The binder, a nanobody, covered a stretch of β-strands and adjoining loops on dihydrodipicolinate reductase from Roseobacteraceae, a surface of tryptophans and aliphatic side chains interspersed with charged residues. Every structure and every effect on binding described here came from computation, with no experiment behind it.

Target: MSNRVAVTIAAAAALLVPQVAQAELKRIEDKSEFMQMVQGKTLSRPLVRLTVTADGRITGRGVTWDVTGSWDWKNGFFCRDLNWGGDDLGYNCQAVLANGSEMRFIADQGAGQSADFRLR

Starting nanobody: EVQLVESGGGLVQPGGSLRLSCAASGGTSSNNSMGWFRQAPGKEREFVAAIRVRKGSTAYADSVKGRFTISADNSKNTAYLQMNSLKPEDTAVYYCAKLDGGYYYDWGQGTLVTVSS

In silico complex, binder last:
Amino acid sequence: MSNRVAVTIAAAAALLVPQVAQAELKRIEDKSEFMQMVQGKTLSRPLVRLTVTADGRITGRGVTWDVTGSWDWKNGFFCRDLNWGGDDLGYNCQAVLANGSEMRFIADQGAGQSADFRLR
Amino acid sequence: EVQLVESGGGLVQPGGSLRLSCAASGGTSSNNSMGWFRQAPGKEREFVAAIRVRKGSTAYADSVKGRFTISADNSKNTAYLQMNSLKPEDTAVYYCAKLDGGYYYDWGQGTLVTVSS
């Protein structure tokens, strides 16, 4: 007769709280991929909400003043003209990086200032 | 690029006044606006006031209207925030910002304002 002692596994529940991994932003060089990401969405960041539409328009607000403008896609860049509350902000072509929830615009074809927006 | 230096923060009693300054250097002549934001401990940075430098038009958060006045001296590349009738809820780090193109921000390092008896 052999007695086998059953080892009861006491499961110590280690509370593993997974860190929310932010998806890496990737360069968007294709116009149709860009439009697929922004269609029907609001680009938002503190005090700024913008809509970019397939008809080449930009609308929104910065602080309390209206943003209006136009855009086109040229050579892998988002190229836009903006007016902000009556101030002409000029023409600029920008590199676009994105993931499923965020979009980064980098002025001067990627050499300038950057702005990160949430896609909502 | 643009460097922003805030000054004028400090400790003040409720009902008191302070004047913040923000000196910009390396700035361009592009069509920019200047603004003030603040961040209280444990809260997100919030808008306080903005001025469109060319047009002189101003905007204020509802919580500061009638008490705070933003102004600019273009010859000194400086924006000011006159803060009157200060309340404990105005306690925060105040950041100057240069609002470029309606959606780019350059930030200063901040100046602490403490409103407490």
């Amino acid at each position: 007769m052999s007695n086998r002692v059953a080892v009861t596994i006491a499961a110590a529940a280690a509370l593993l709280v997974p860190q929310v991994a932010q998806a890496e932003l990737k360069r968007i060089e294709d116009k149709s991929e860009f439009m697929q990401m922004v269609q029907g969405k609001t680009l938002s960041r503190p005090l700024v909400r913008l809509t970019v539409t397939a008809d080449g328009r930009i609308t929104g607000r910065g602080v309390t003043w209206d943003v209006t403008g136009s855009w086109d896609w040229k050579n892998g860049f988002f190229c836009r003209d903006l007016n902000w509350g009556g101030d002409d902000l000029g023409y600029n072509c920008q590199a676009v990086l994105a993931n499923g929830s965020e979009m980064r615009f980098i002025a001067d074809q990627g050499a300038g200032q950057s702005a990160d927006f949430r896609l909502r | 690029e643009v460097q922003l230096v805030e000054s004028g923060g400090g400790l003040v009693q409720p009902g008191g006044s302070l004047r913040l300054s923000c000196a910009a250097s390396g700035g361009t002549s592009s069509n920019n606006s200047m603004g003030w934001f603040r961040q209280a401990p444990g809260k997100e940075r919030e808008f306080v006031a903005a001025i469109r430098v060319r047009k002189g038009s101003t905007a204020y958060a509802d919580s500061v209207k009638g008490r705070f006045t933003i102004s600019a001296d273009n010859s000194k590349n400086t924006a000011y925030l006159q803060m009157n009738s200060l309340k404990p809820e105005d306690t925060a780090v105040y950041y100057c910002a240069k609002l470029d193109g309606g959606y780019y921000y350059d930030w200063g390092q901040g100046t602490l304002v403490t409103v407490s008896s």

Numbering runs sequentially along each chain, not by an antibody scheme. Initially, the binder's framework residues F37 and F47 rested on target L47, CDR1 and CDR2 covered target W65 and W84, and CDR3 reached from target R45 to F117. Each design mutated the current lead, at first the starting nanobody, and was compared with it.

Binding with Y104N was predicted to hold. In CDR3, the tyrosine had hydrogen-bonded to target Q94 and lain against Q113, S114 and A115. The shorter asparagine only grazed this area, suggesting that the ring contributed little.

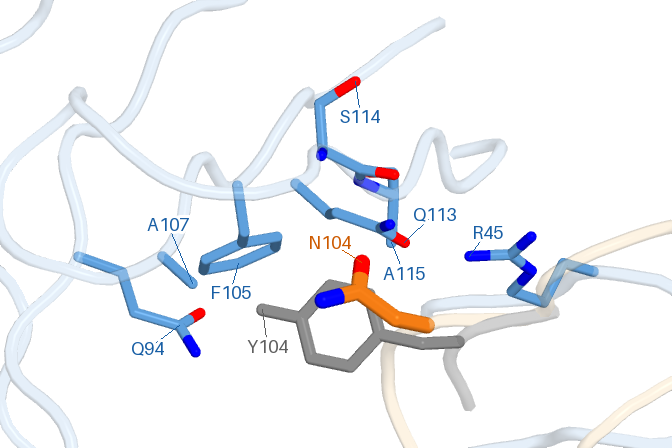
Y104N near target Q94, Q113, S114 and A115, with the old side chain gray, the new one orange and target residues blue. The close-ups each come from a single predicted structure, whose polar contacts are dashed; the text follows the consensus of the predictions, so the two can differ.

For G101W/Y103G, the predicted outcome was no change in affinity. Binder Y103 lost its extensive contacts, while the new tryptophan took over those with target L50, R80, L82 and F117, and the pose shifted. One CDR3 aromatic may have stood in for the other.

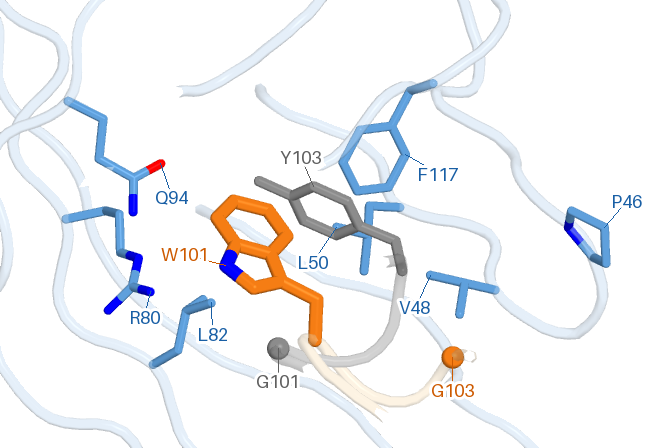
G101W/Y103G near target L50, R80, L82 and F117, with the old binder laid onto the new pose.

L99I/Y104N was computed to leave binding unaltered. Isoleucine lay against target W84 as leucine had, a like-for-like hydrophobic exchange in CDR3, and binder N104 again made only glancing contact. The starting nanobody remained the current lead.

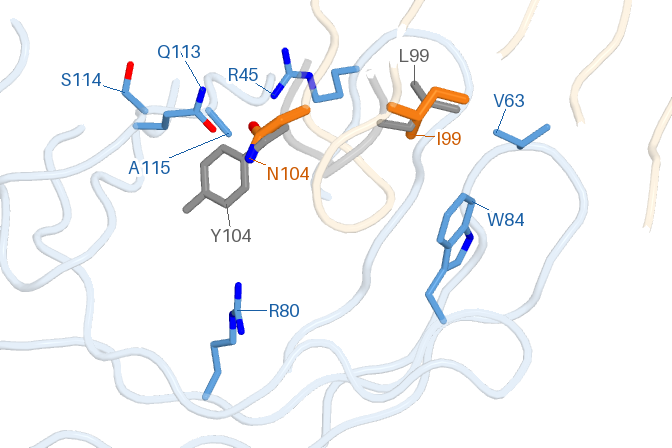
L99I/Y104N with target W84, Q113, S114 and A115.

Predicted binding improved with R52K, which became the current lead. This CDR2 position kept its salt bridge to target D87 and its contacts with W65 and G85. Lysine also leaned on target W84 and hydrogen-bonded to that residue's backbone instead of G85's. Nearby, binder K55 settled against target G86, and binder S57 against W65. The slimmer cation probably fitted better between the tryptophans while still satisfying the acid.

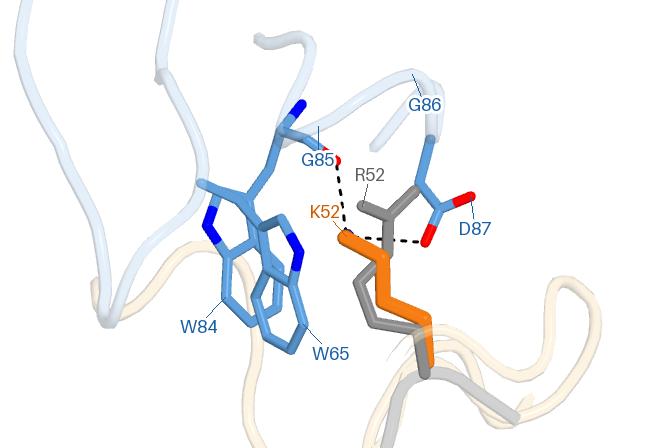
R52K among target W65, W84, G85 and D87.

The prediction for Y103S was no change in affinity, and it was not kept. The tyrosine had contacted target L50, L82 and F117 and hydrogen-bonded to Q94 and, through its backbone, R45. Serine merely brushed target R45 and V48. The contacts did not explain why so much could be shed without cost.

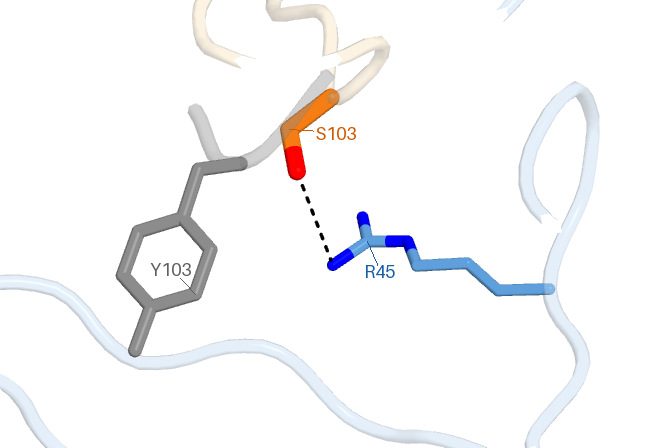
Y103S beside target R45, with the old binder laid onto the new pose.

G101V gave tighter computed binding and was carried forward. Glycine had only skimmed the target, whereas valine nestled against target V48, V67 and W84, plausibly filling a hydrophobic hollow. Binder Y103 moved from target L50 and L82 to A107, and binder S57 exchanged its packing on W65 for a hydrogen bond.

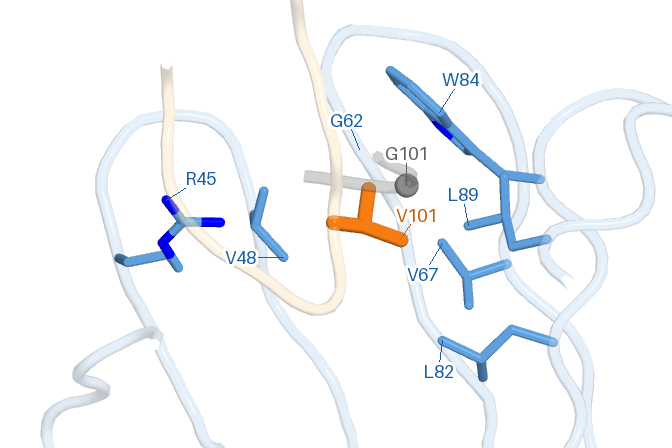
G101V facing target V48, V67 and W84.

Binding with A59N was predicted to worsen sharply. The CDR2 alanine had sat against target T64, and asparagine touched V63 as well but formed no hydrogen bond. A larger polar group may have been crowded there, with no partner to repay the loss of its water.

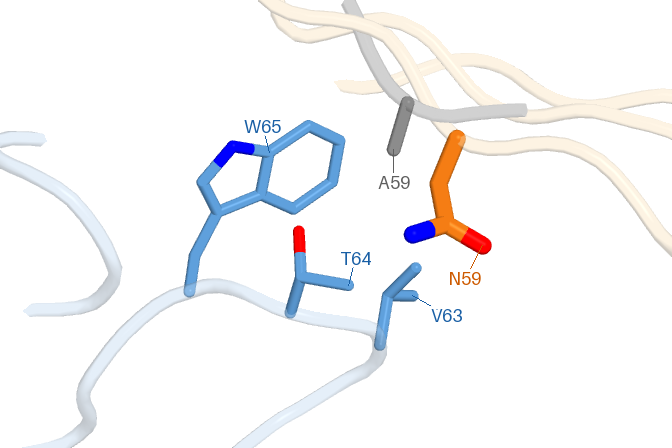
A59N beside target V63, T64 and W65.

For I51D/K55Y, the predicted outcome was a large loss of affinity. Binder position 51 hardly reached target W65 with either side chain, and Y55 lay on target G85, which lysine had only grazed. Aspartate may have disturbed the nanobody's own hydrophobic packing, or the positive charge near target D87 may have been missed; the two effects could not be separated.

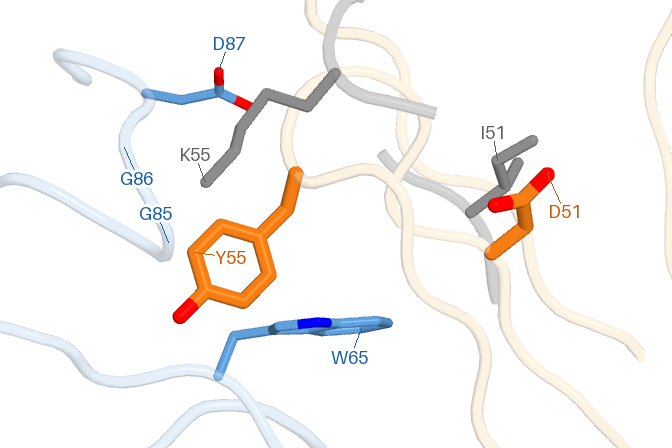
I51D/K55Y near target W65, G85, G86 and D87.

Computed binding was unaltered by D100N, so the current lead stood. This CDR3 residue hydrogen-bonded to target R45 through its backbone, which asparagine did equally well, and binder V101 added a similar bond. The negative charge appeared dispensable.

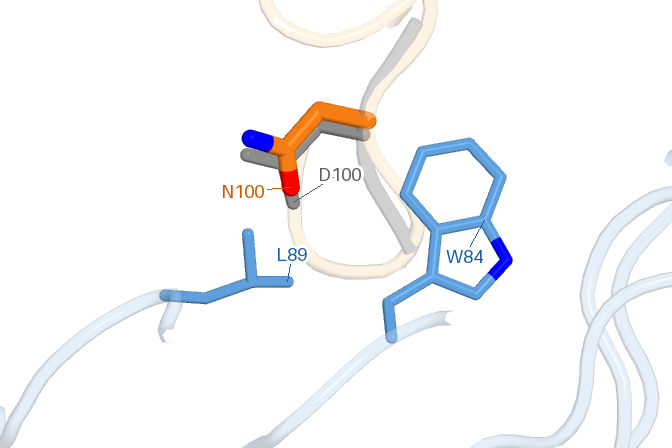
D100N with target W84 and L89.

Predicted binding worsened greatly with K52Y. Tyrosine still touched target W65 and bonded to the W84 backbone, but a neutral hydrogen bond replaced the salt bridge to D87. Although binder R54 picked up that salt bridge, positions 52 and 99 both stopped packing on target W84. The site seemed to suit a flexible cation better than a rigid ring.

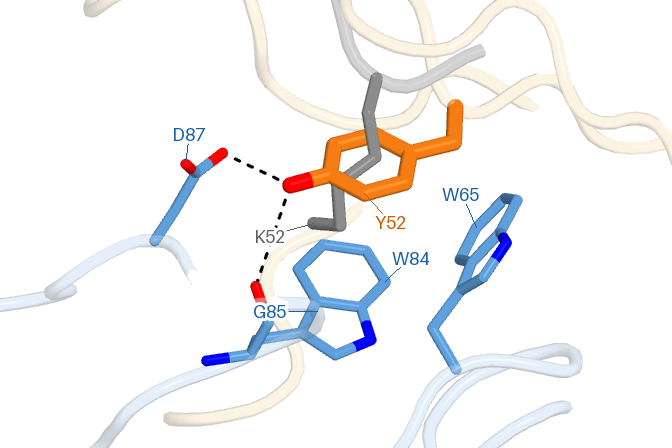
K52Y among target W65, W84, G85 and D87.

The prediction for D100Y was a loss of affinity. The backbone bond to target R45 disappeared, tyrosine found no stable contact, and binder V101 came away from target V48. As asparagine had been tolerated, bulk distorting the loop was a likelier cause than the missing charge.

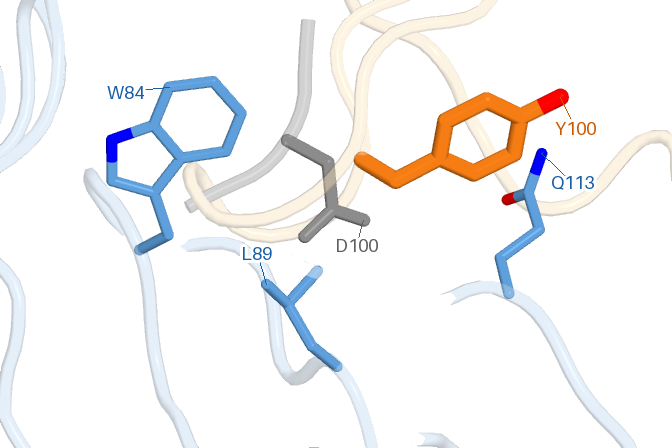
D100Y with target W84, L89 and Q113.

Y104N, now added to R52K/G101V, gave much tighter computed binding and became the current lead. Tyrosine had by then been touching only target S114. Asparagine formed a backbone-to-backbone hydrogen bond with S114, bonded to the main chain of target S114 and D116 and to the D116 side chain, and rested on A115. Binder V101 also gained a backbone bond to target R45. The same mutation had been neutral twice, so the intervening changes had presumably positioned CDR3 for the small amide to engage this strand.

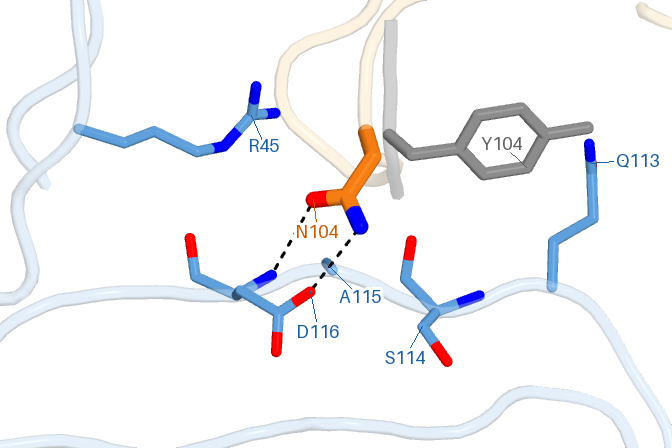
Y104N along target Q113, S114, A115 and D116.

Binding with G102T was expected to worsen markedly. Threonine pressed on target R80 and L82, which glycine had scarcely reached. Despite the added contact, this CDR3 position may have lacked room for a branched side chain or needed a backbone shape peculiar to glycine.

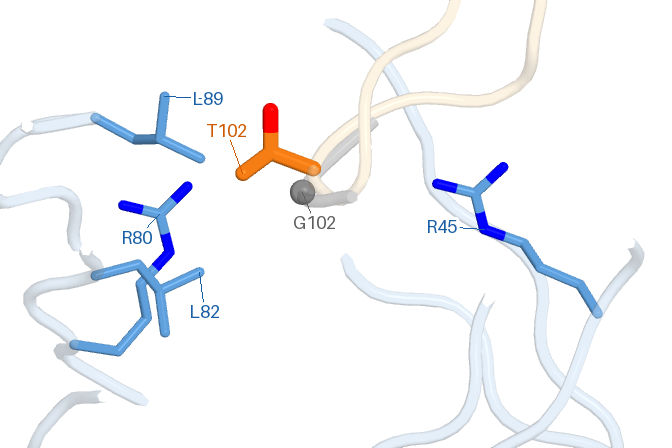
G102T near target R45, R80, L82 and L89.

For K55Y/V101G, the predicted outcome was a steep loss of affinity. Binder Y55 lay against target G86 and D87 and bonded to the G86 backbone. Glycine, however, gave up valine's packing on target V48, V67 and W84, and positions 100 and 101 both lost their bonds to R45. Emptying the hollow was a plausible cause, consistent with the earlier gain from valine, though K55Y could have contributed.

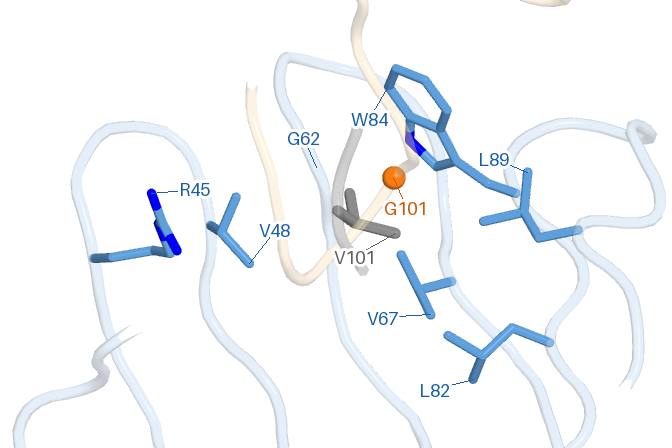
V101G facing target V48, V67 and W84.

D100N, retried with N104 in place, again left computed binding unaltered and was not kept. The backbone bond to target R45 persisted, in keeping with a position indifferent to acid or amide.

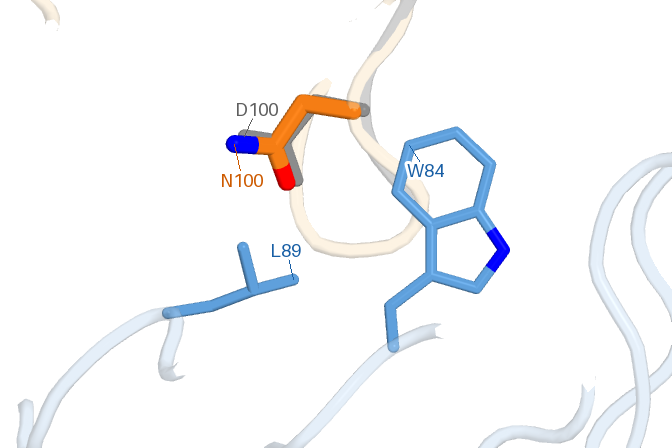
D100N with target W84 and L89.

Predicted binding held with T58I, leaving the current lead unchanged. Both threonine and isoleucine lay at the fringe of target W65, so the extra hydrophobicity in CDR2 apparently had little to act on.

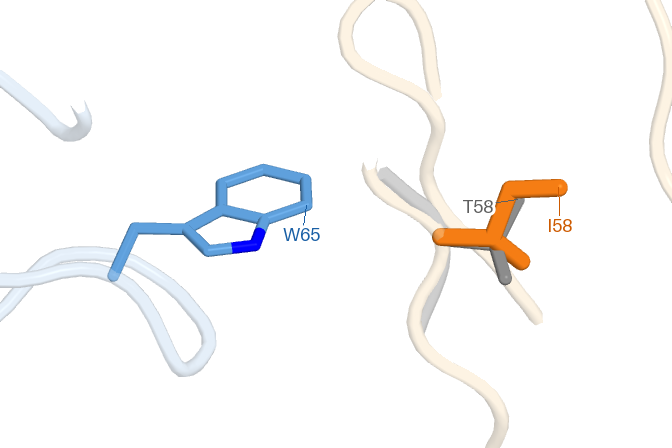
T58I beside target W65.

The prediction for Y103F was a large loss of affinity. Tyrosine had lain against target A107 and Q113, but phenylalanine sat among V48, L50, V67, W84 and L89, the area binder V101 had occupied. The pose shifted, and binder D100 and V101 lost their backbone bonds to target R45. Without its hydroxyl, the ring may have been drawn into the hydrophobic patch, displacing a better arrangement.

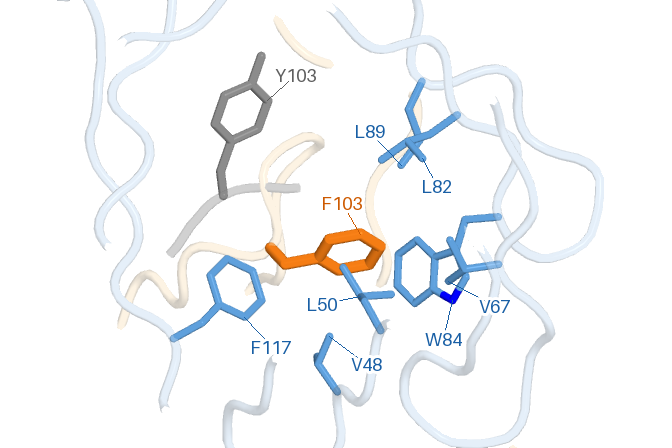
Y103F among target V48, L50, V67, W84 and L89.

S33T/Y103S gave tighter computed binding and became the current lead. In CDR1, threonine touched both target W65 and W84, where serine had reached only W84, plausibly thanks to its extra methyl. Binder S103 gave up the ring's contacts with target A107 and Q113 but kept the backbone bond to R45, while binder N104 gained packing on target S114. Y103S alone had been neutral in an earlier background, so neither mutation could be credited individually.

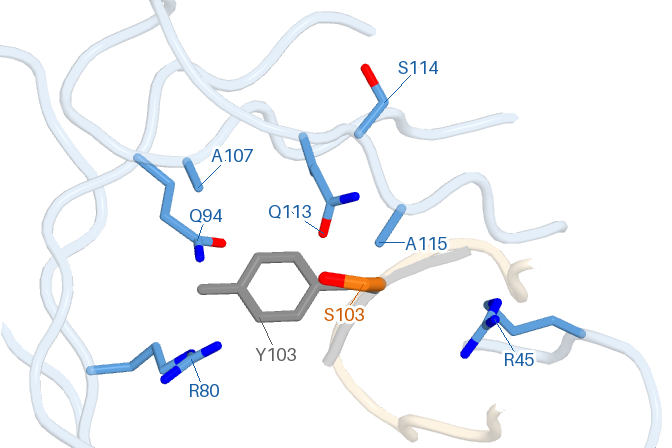
Y103S near target R45, A107, Q113 and S114.

The best design overall was therefore S33T/R52K/G101V/Y103S/Y104N, with a confidently modelled interface and predicted binding far stronger than at the start.

Final nanobody: EVQLVESGGGLVQPGGSLRLSCAASGGTSSNNTMGWFRQAPGKEREFVAAIKVRKGSTAYADSVKGRFTISADNSKNTAYLQMNSLKPEDTAVYYCAKLDVGSNYDWGQGTLVTVSS

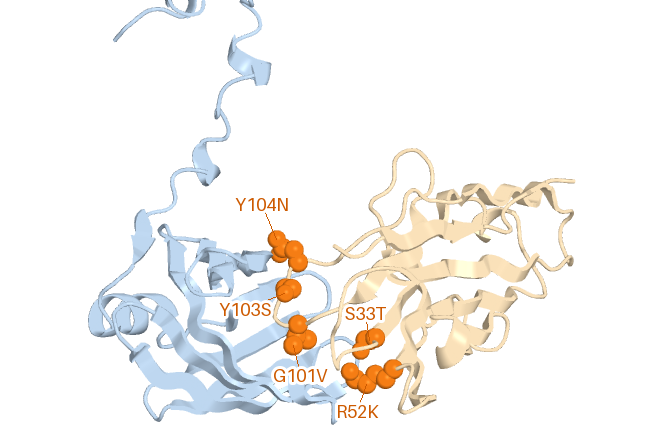
The final complex, with the target pale blue, the binder pale orange and the side chains that differ from the start as orange spheres.

Against this target, the predictions favored a lysine at binder position 52, lying against target W65 and W84 and pairing with D87. They favored valine at 101 for the hollow formed by target V48, V67 and W84 and, with those two in place, asparagine at 104 to hydrogen-bond along target S114 to D116. The best model also had binder T33 on both tryptophans, F37 and F47 on target L47, and the backbone of binder residues 100, 101 and 103 bonded to target R45, with serine sufficing at 103.

The predictions favored keeping binder A59 and G102 small, and disfavored tyrosine at 52 or 100 and phenylalanine at 103. Both designs containing K55Y fared badly, though each carried a second mutation. Added bulk often made new contacts while weakening predicted binding, and compact side chains that preserved the CDR3 backbone bonds generally did better.